Redesigning a nanobody paratope against an Attini SAP domain

The target is an SAP domain-containing protein from Attini, the fungus-growing ants; SAP domains are small helical folds best known for binding nucleic acids. The site considered here poses a mixed chemical problem. Acidic and basic side chains sit close together on its surface, so a charge that suits one neighbor may repel the next, while aromatic and aliphatic side chains nearby offer greasy surface that polar groups cover poorly. A binder has to answer both kinds of chemistry at once. The structures and the binding effects described here are all computed predictions; none has been measured.

The target chain reads: METLGQIGPVADKIRTSSRPAVYALYRLIFEKEGDRTSRRQLRGFRGFDFNDASDEYGGKLEYAAVFSIGDLTSMCNILGLDYTGSKEELRQRIIRALMNIGT

The binder is a nanobody, a single antibody domain that reaches its target mainly through three loops, CDR1, CDR2 and CDR3. Its starting chain reads: QVQLQESGGGLVQAGGSLRLSCAASGSIGSADRIGWYRQAPGKLRELVAAIFDSGSKLYADSVKGRFTISRDNAKNTVYLQMNSLKAEDTAVYYCNAASSYGGRFIRYWGQGTQVTVSS

Folding the sequences together gives this model.
């Protein structure tokens, strides 16, 4: 299983993006407040092990709804994803990409 | 195993206040995040507020400035103070705890408590 840090463009964005952007992605993934270890933990993330039919997927979608469109856009930028569309589209795109790292 | 018990729901007039409590018990004494979700009839469930183990807090835009989440670590209890209540705040409120440990992510849900805001 690949990690985010093994995808060159994503690793570069984790390194160079602002603290607010990195911390937004960290909070979405780990549901924890960011700190000085957040970039390292993000690089080591191997993806969610649930699928889009699971309760875990639904729970993450519901949690992600509190993030602003600016935060969601920042996450897409780090992950190399299209950042156009509604908040709902961005949430689904981000979570699905994090289920399928390296594919 | 974490068990969650909500209390403090009820009927209140618009503009009024309620305080919800969520007592956590069981084997996990400090979840990474504890929060409140709500679901109104015919609507999707939404996160209302969360408090992290660091003490940092997160609020839905619809409740910012009106709701306050707090945590009493000694009692392993989380509170939601709801002020300036509106009819649109009427919902079942669910306490929820989340843990991210060993690469696994687990959520625990309470049974829910009804909040009804009358005009």
């Amino acid at each position: 299983m690949e990690t985010l840090g093994q995808i060159g463009p994503v690793a570069d964005k984790i390194r160079t993006s602002s603290r607010p952007a990195v911390y937004a992605l960290y909070r979405l993934i780990f549901e924890k407040e960011g700190d000085r270890t957040s970039r390292r933990q993000l690089r080591g993330f191997r993806g969610f092990d649930f699928n889009d039919a699971s309760d875990e997927y639904g729970g993450k979608l519901e949690y992600a709804a509190v993030f602003s469109i600016g935060d969601l856009t920042s996450m897409c930028n780090i992950l190399g994803l299209d950042y156009t569309g509604s908040k709902e589209e961005l949430r689904q795109r981000i979570i699905r990409a994090l289920m399928n790292i390296g594919t | 195993q974490v068990q969650l018990q909500e209390s403090g729901g009820g009927l209140v007039q618009a503009g009024g206040s309620l305080r919800l409590s969520c007592a956590a018990s069981g084997s996990i004494g400090s979840a990474d995040r504890i929060g409140w979700y709500r679901q109104a009839p015919g609507k999707l469930r939404e996160l209302v507020a969360a408090i992290f183990d660091s003490g940092s807090k997160l609020y839905a835009d619809s409740v910012k400035g009106r709701f306050t989440i707090s945590r009493d670590n000694a009692k392993n209890t989380v509170y939601l103070q709801m002020n300036s209540l509106k009819a649109e705040d009427t919902a079942v409120y669910y306490c929820n705890a989340a843990s991210s440990y060993g690469g696994r992510f687990i959520r625990y849900w309470g049974q829910g408590t009804q909040v009804t805001v009358s005009s």

Residues are numbered sequentially along each chain. In the starting model, the binder's Arg33 and Arg107 form salt bridges with the target's Glu31, and binder Arg45 pairs with target Glu62. Binder Phe52 lies against target Glu31 and Lys32, while binder Leu47 and Leu58 cover target Val66. Each variant below is compared with the parent sequence, meaning the best design so far.

The first variant is p.Leu58Met, in CDR2. It is predicted to be strongly helpful, and it becomes the parent sequence. Leu58 rests on the target's Val66; Met58 keeps that contact and adds Phe67. A likely reason is that the longer, flexible, still nonpolar side chain covers more of the greasy surface.

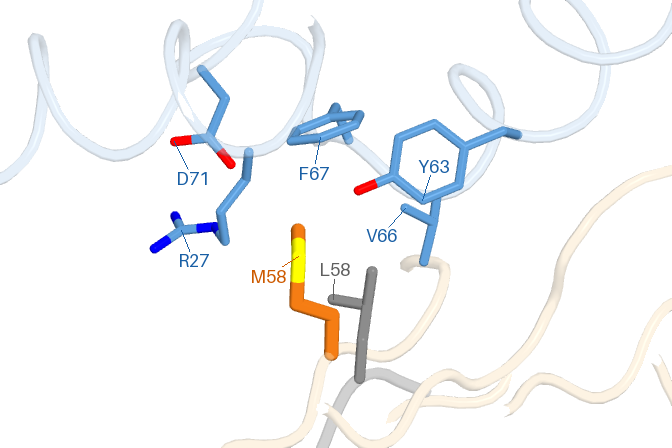
Close-up of p.Leu58Met with target residues Tyr63, Val66 and Phe67; the old side chain is gray, the new one orange and the target's residues blue. Throughout, dashed lines are the polar contacts of just the one model drawn; the discussion ignores those that don't recur across predictions.

Next comes p.Arg107Asn, in CDR3. It is expected to hurt badly, so Arg107 stays. In the parent sequence Arg107 pairs with target Glu31 and lies against Gly59, despite having the like-charged Lys60 nearby. The variant's modelled placement is too uncertain to read contacts from, but neutral Asn cannot replace the salt bridge, which probably matters here.

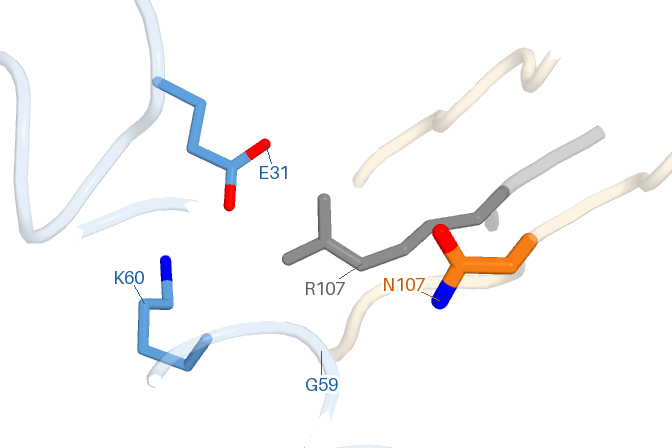
Close-up of p.Arg107Asn with target residues Glu31, Gly59 and Lys60.

The variant p.Asp32Asn/p.Ser54Ala changes CDR1 and CDR2 together. It scores above the parent sequence, and both edits are carried forward. Asp32 lies against target Lys32; Asn32 keeps that contact and its side chain gains a hydrogen bond to the backbone of target Phe30. Residue 54 touches target Glu33 both before and after. The new hydrogen bond may contribute, but this pair alone cannot say which edit helps.

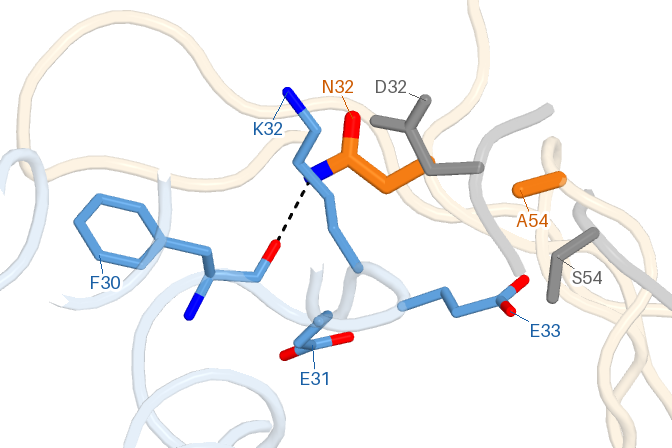
Close-up of p.Asp32Asn/p.Ser54Ala with target residues Phe30, Glu31, Lys32 and Glu33.

At the base of CDR3, p.Ala98Tyr replaces a tiny side chain with a large aromatic one. It is expected to hurt, and Ala98 is kept. Ala98 has only slight contact with target Glu31, whereas Tyr98 reaches Phe30, Glu31 and Lys60 and hydrogen-bonds to Lys60 and to the backbone of Ile29. Meanwhile, binder Phe105 leaves Glu31 for Phe45, and Met58 loses Phe67. The added contacts do not explain the poorer prediction; crowding by the bulky ring is one possibility.

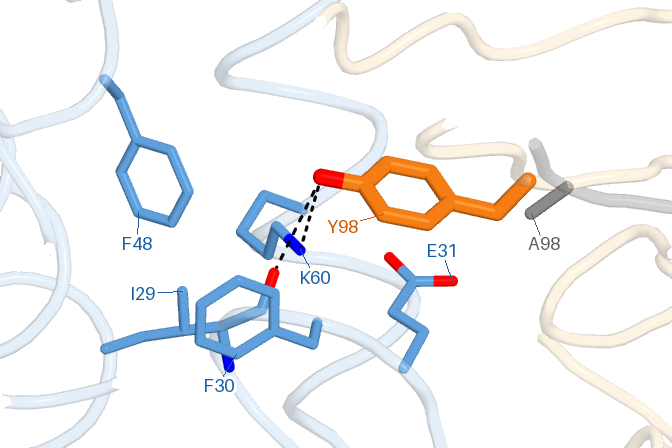
Close-up of p.Ala98Tyr with target residues Ile29, Phe30, Glu31 and Lys60.

The variant p.Asn32Phe/p.Tyr59Phe/p.Ala98His/p.Gly103Val touches all three loops. It is predicted to be severely harmful and is set aside. Phe32 cannot make the side-chain hydrogen bond that Asn32 gives the backbone of target Phe30, a plausible part of the loss. Tyr59 and Ala98 touch the target only lightly beforehand, and Gly103 has no lasting contact. With no reliable placement for the variant, the harm cannot be divided among the four edits.

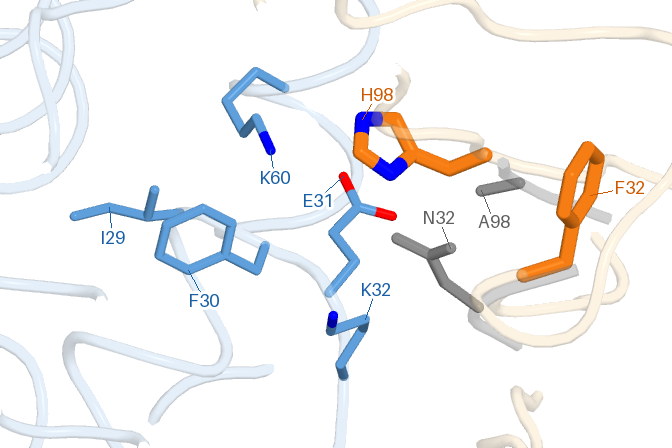
Close-up of p.Asn32Phe and p.Ala98His with target residues Ile29, Phe30, Glu31, Lys32 and Lys60.

Another combination is p.Phe52Glu/p.Ala54Ser/p.Gly103Glu/p.Phe105Tyr. It scores far below the parent sequence, which remains unchanged. Phe52 lies among target Arg27, Glu31, Lys32 and Glu33, while Phe105 rests on Glu31. Bringing acidic side chains toward a site containing Glu31 and Glu33 may cause repulsion, but the variant's pose is unreliable and no single edit can be blamed.

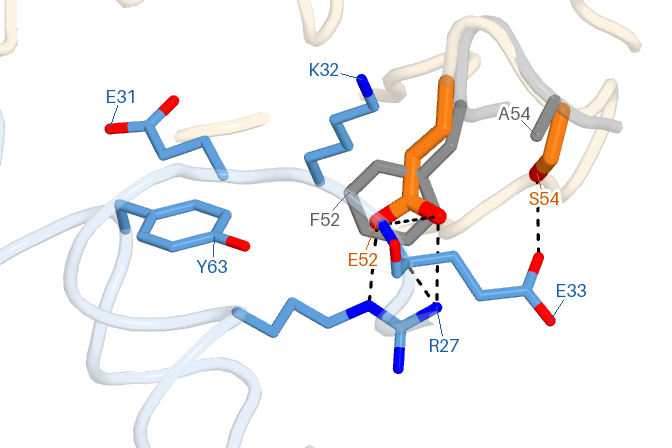
Close-up of p.Phe52Glu and p.Ala54Ser with target residues Arg27, Glu31, Lys32 and Glu33.

The same CDR2 substitution appears in p.Phe52Glu/p.Gly55Asp/p.Arg104Gln/p.Arg107Pro. This variant, too, is expected to hurt badly, and it is not adopted. It removes the aromatic side chain at 52, adds acid at 55 near target Glu33, and takes away the Arg107 salt bridge to Glu31. Arg104 has no lasting target contact in the parent sequence. The lost positive charge at 107 is a likely contributor, though its share cannot be separated from the others.

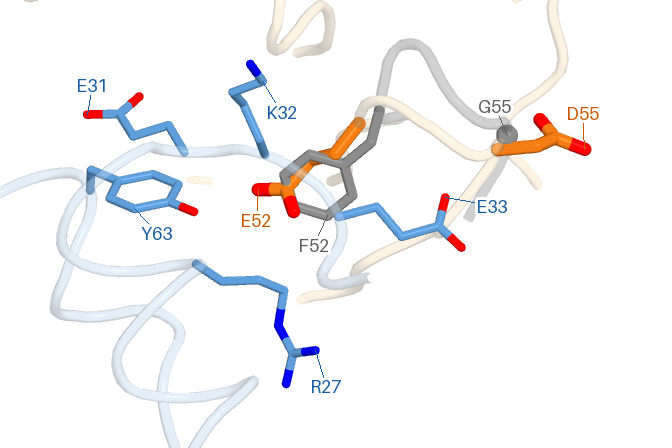
Close-up of p.Phe52Glu and p.Gly55Asp, laid onto the earlier design's pose, with target residues Arg27, Glu31, Lys32 and Glu33.

A single CDR1 edit follows: p.Asn32His. It is predicted to be harmful, so Asn32 remains. His32 still lies against target Lys32 but loses the hydrogen bond to the backbone of Phe30. Nearby, binder Arg33 loses its packing against Glu31, and framework Tyr37 its contact with Glu62. The missing hydrogen bond may explain part of the drop.

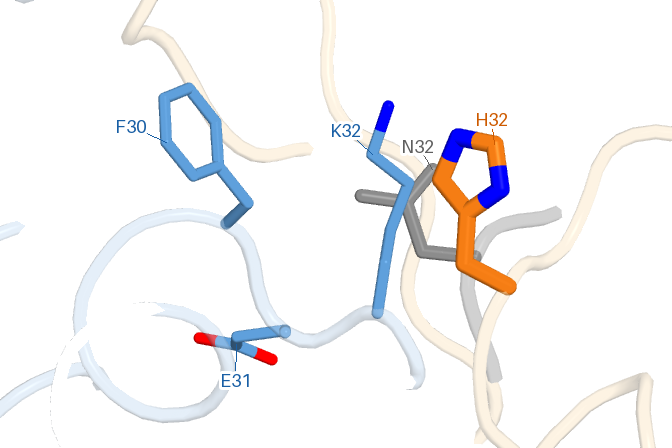
Close-up of p.Asn32His with target residues Phe30, Glu31 and Lys32.

One position along, p.Arg33Phe swaps a positive charge for an aromatic ring. It scores far below the parent sequence, and Arg33 is retained. Arg33 forms a salt bridge with target Glu31 and also rests on Tyr63. Phe33 keeps Tyr63 but loses Glu31, and binder Phe52 loses Glu33. The simplest inference is that aromatic contact does not repay the lost charge pairing.

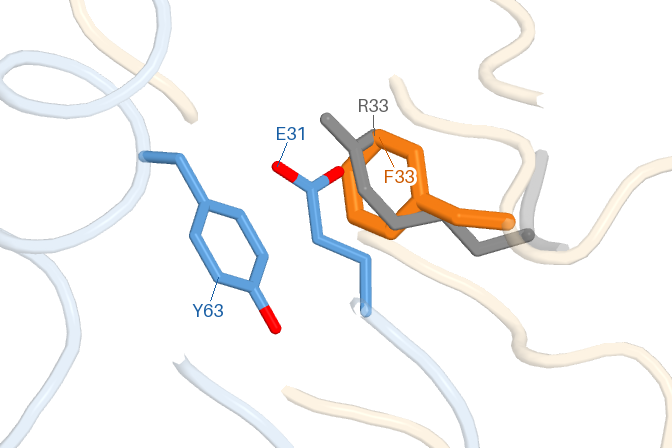
Close-up of p.Arg33Phe with target residues Glu31 and Tyr63.

Back in CDR2 is p.Met58Asn. It is predicted to be severely harmful, and Met58 stays. Asn58 still touches target Val66 but no longer reaches Phe67. Elsewhere, binder Phe52 trades Glu33 for Tyr63, and binder Asp61 gains a salt bridge with target Lys87. A short polar side chain probably suits this greasy patch poorly, and the distant salt bridge does not make up for it.

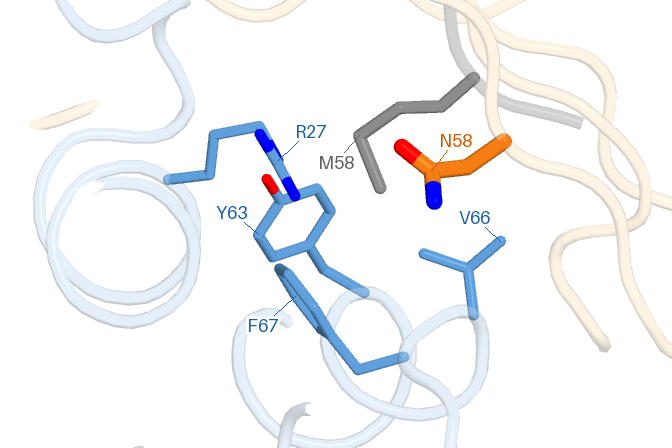
Close-up of p.Met58Asn with target residues Tyr63, Val66 and Phe67.

The CDR3 variant p.Gly103Arg/p.Arg107Val adds one arginine and removes another. It is expected to hurt, and neither edit is kept. Arg103 forms a salt bridge with target Asp49, but Val107 makes no lasting contact where Arg107 paired with Glu31. Binder Asn32, Phe52 and Asp53 also gain contacts with Glu31, Tyr63 and Lys32. Losing the Glu31 pairing is a reasonable explanation, although both edits were made together.

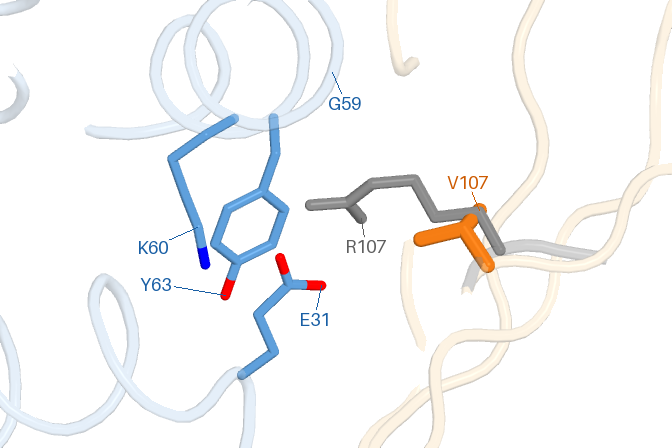
Close-up of p.Arg107Val with target residues Glu31, Gly59 and Lys60.

At the CDR1 position already visited, p.Asn32Arg adds a positive charge. It is expected to hurt badly, and Asn32 remains. Arg32 still lies against target Lys32, now with like charges close together, and the hydrogen bond to the backbone of Phe30 is gone. Charge repulsion is a likely reason.

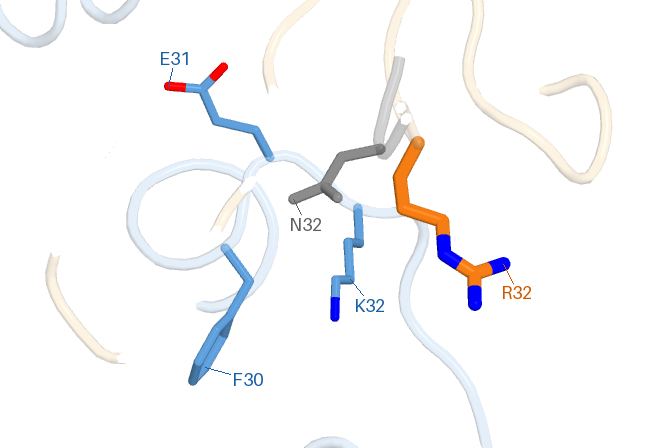
Close-up of p.Asn32Arg with target residues Phe30, Glu31 and Lys32.

The variant p.Ala54Ser restores the starting residue in CDR2. It scores above the parent sequence and is carried forward. Ser54 touches target Glu33 less than Ala54 did, binder Ser56 loses its hydrogen bond to Glu33, and Met58 loses Phe67. On the other side of the ledger, binder Asp53 gains a salt bridge with target Lys32, which may help explain the result.

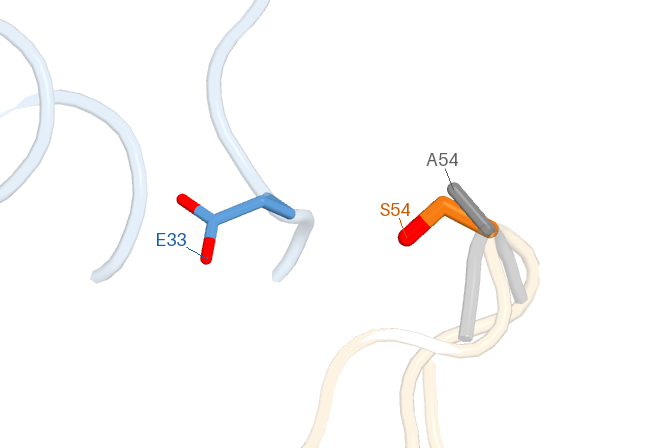
Close-up of p.Ala54Ser with target residue Glu33.

Next is p.Ala31Phe/p.Ser56Gly/p.Gly103Pro/p.Phe105Val. It is predicted to be helpful, and all four edits enter the parent sequence. Pro103 now rests on target Phe30, Phe45 and Phe48, where Gly103 only grazed Asp49. Val105 keeps Glu31 but gives up Phe30; Gly56 touches Glu33 less than Ser56 did, and Phe31 makes no lasting contact. Ser54 gains a hydrogen bond to Glu33, while Asn32 loses the one to the backbone of Phe30. The nonpolar contacts of Pro103 may help, but the gain belongs to the set.

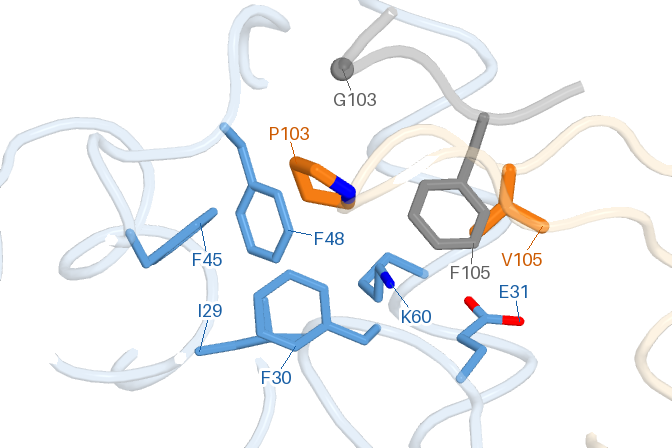
Close-up of p.Gly103Pro and p.Phe105Val with target residues Phe30, Glu31, Phe45 and Phe48.

The CDR3 pair p.Gly102Tyr/p.Pro103Leu follows. It scores below the parent sequence, and neither edit is adopted. Leu103 keeps target Phe45 but loses Phe30 and Phe48, and Tyr102 makes no lasting contact. Binder Arg104 gains a salt bridge with Glu56, while Ser100 loses Lys32. The reduced aromatic contact at 103 could account for the drop, though the two edits are not separated.

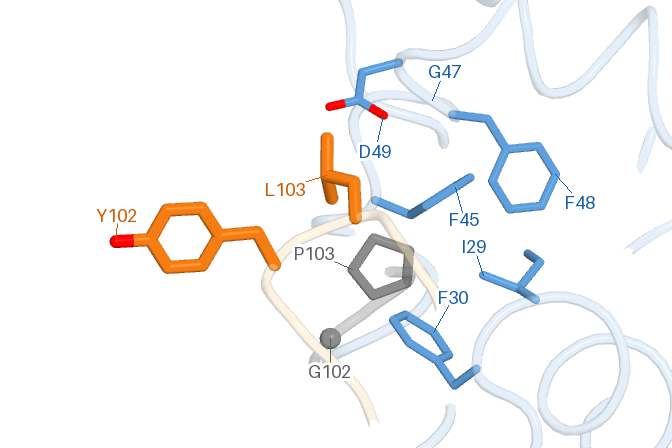
Close-up of p.Gly102Tyr/p.Pro103Leu with target residues Phe30, Phe45 and Phe48.

In CDR2, p.Ser54Phe offers a large ring in place of a small hydroxyl. It is expected to hurt, so Ser54 stays. The hydrogen bond from Ser54 to target Glu33 disappears, and Phe54 has only slight contact there. Gly56 gains a backbone hydrogen bond to Glu33, but binder Asp53 now sits near that same acid. Phe cannot replace the polar interaction, a probable cause.

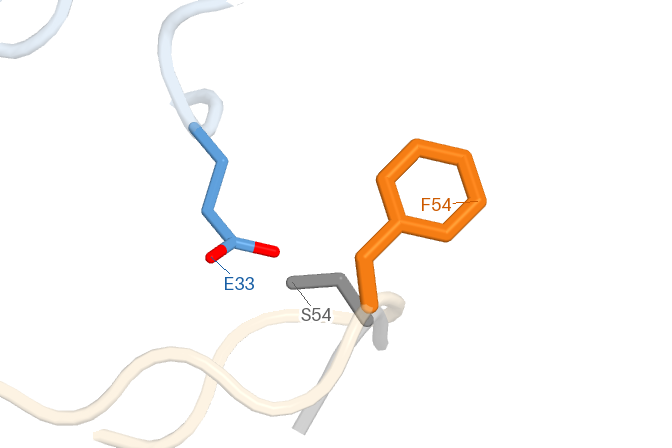
Close-up of p.Ser54Phe with target residue Glu33.

The variant p.Arg33Phe/p.Gly56Leu/p.Ser100Asn/p.Pro103Asn spans all three loops. It is predicted to be harmful and is not carried forward. Phe33 loses the salt bridge to target Glu31, though it lies against Glu31 and Tyr63. Leu56 gains Arg27 and Glu33; Asn100 keeps the hydrogen bond to the backbone of Phe30 but loses Lys32. Asn103 has only light contact with the aromatic patch. The lost charge pairing may matter, but the blame remains shared.

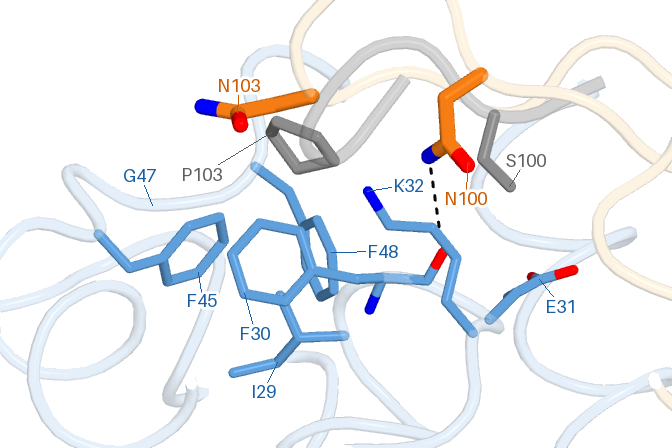
Close-up of p.Ser100Asn and p.Pro103Asn with target residues Phe30, Lys32, Phe45 and Phe48.

The CDR1 variant p.Gly29Ser adds a small hydroxyl. It is predicted to be harmless, scoring about level with the parent sequence, and Gly29 is kept. Neither residue makes a lasting target contact, which fits the flat result.

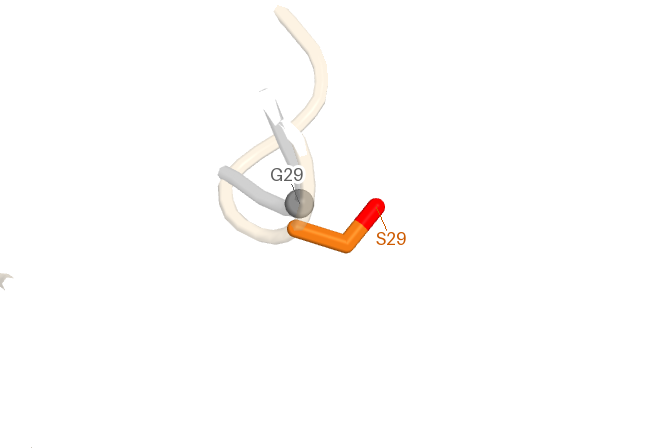
Close-up of p.Gly29Ser, with no target residue close enough to be drawn.

The best design overall is therefore the parent sequence left by the Pro103 combination. Relative to the start it carries p.Ala31Phe, p.Asp32Asn, p.Ser56Gly, p.Leu58Met, p.Gly103Pro and p.Phe105Val, and it is predicted to bind far better. Its chain reads: QVQLQESGGGLVQAGGSLRLSCAASGSIGSFNRIGWYRQAPGKLRELVAAIFDSGGKMYADSVKGRFTISRDNAKNTVYLQMNSLKAEDTAVYYCNAASSYGPRVIRYWGQGTQVTVSS

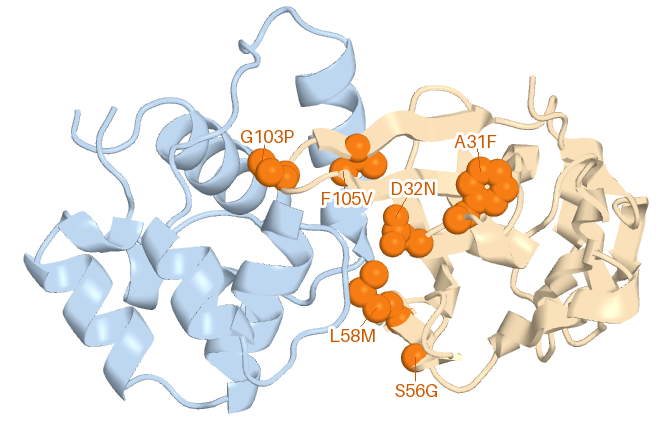
The whole final complex, with the target pale blue, the binder pale orange and the side chains that differ from the start shown as orange spheres.

What does this target want from a binder? The predictions favor positive charge at binder positions 33 and 107, both facing target Glu31. Every replacement tried at either position is predicted to hurt, although only p.Arg33Phe and p.Arg107Asn test them alone. Position 58 favors a long, nonpolar side chain against Val66, with Met ahead of Leu and polar Asn far behind.

At position 32, Asn is favored over His and Arg; positive charge beside target Lys32 looks especially unwise. Its hydrogen bond to Phe30 is absent from the final model, so that contact cannot be the whole story. Position 54 favors a small polar Ser over Ala or Phe in the backgrounds where each was tested alone. At 103, Pro is the favored partner for the aromatic patch, but its evidence comes only from combinations. Keeping Phe at 52 and avoiding added acid near Glu31 and Glu33 is also prudent, with the same reservation.

Finally, Ala98 is better left small, since Tyr makes more contacts there yet is predicted to be worse. Binder Arg45 and Leu47 also support the final interface, through Glu62 and through Tyr63 and Val66, but no edit tests them. The broad lesson is to match charge at Glu31, keep nonpolar surface over Val66 and the aromatic patch, and not mistake a longer list of contacts for a better binder.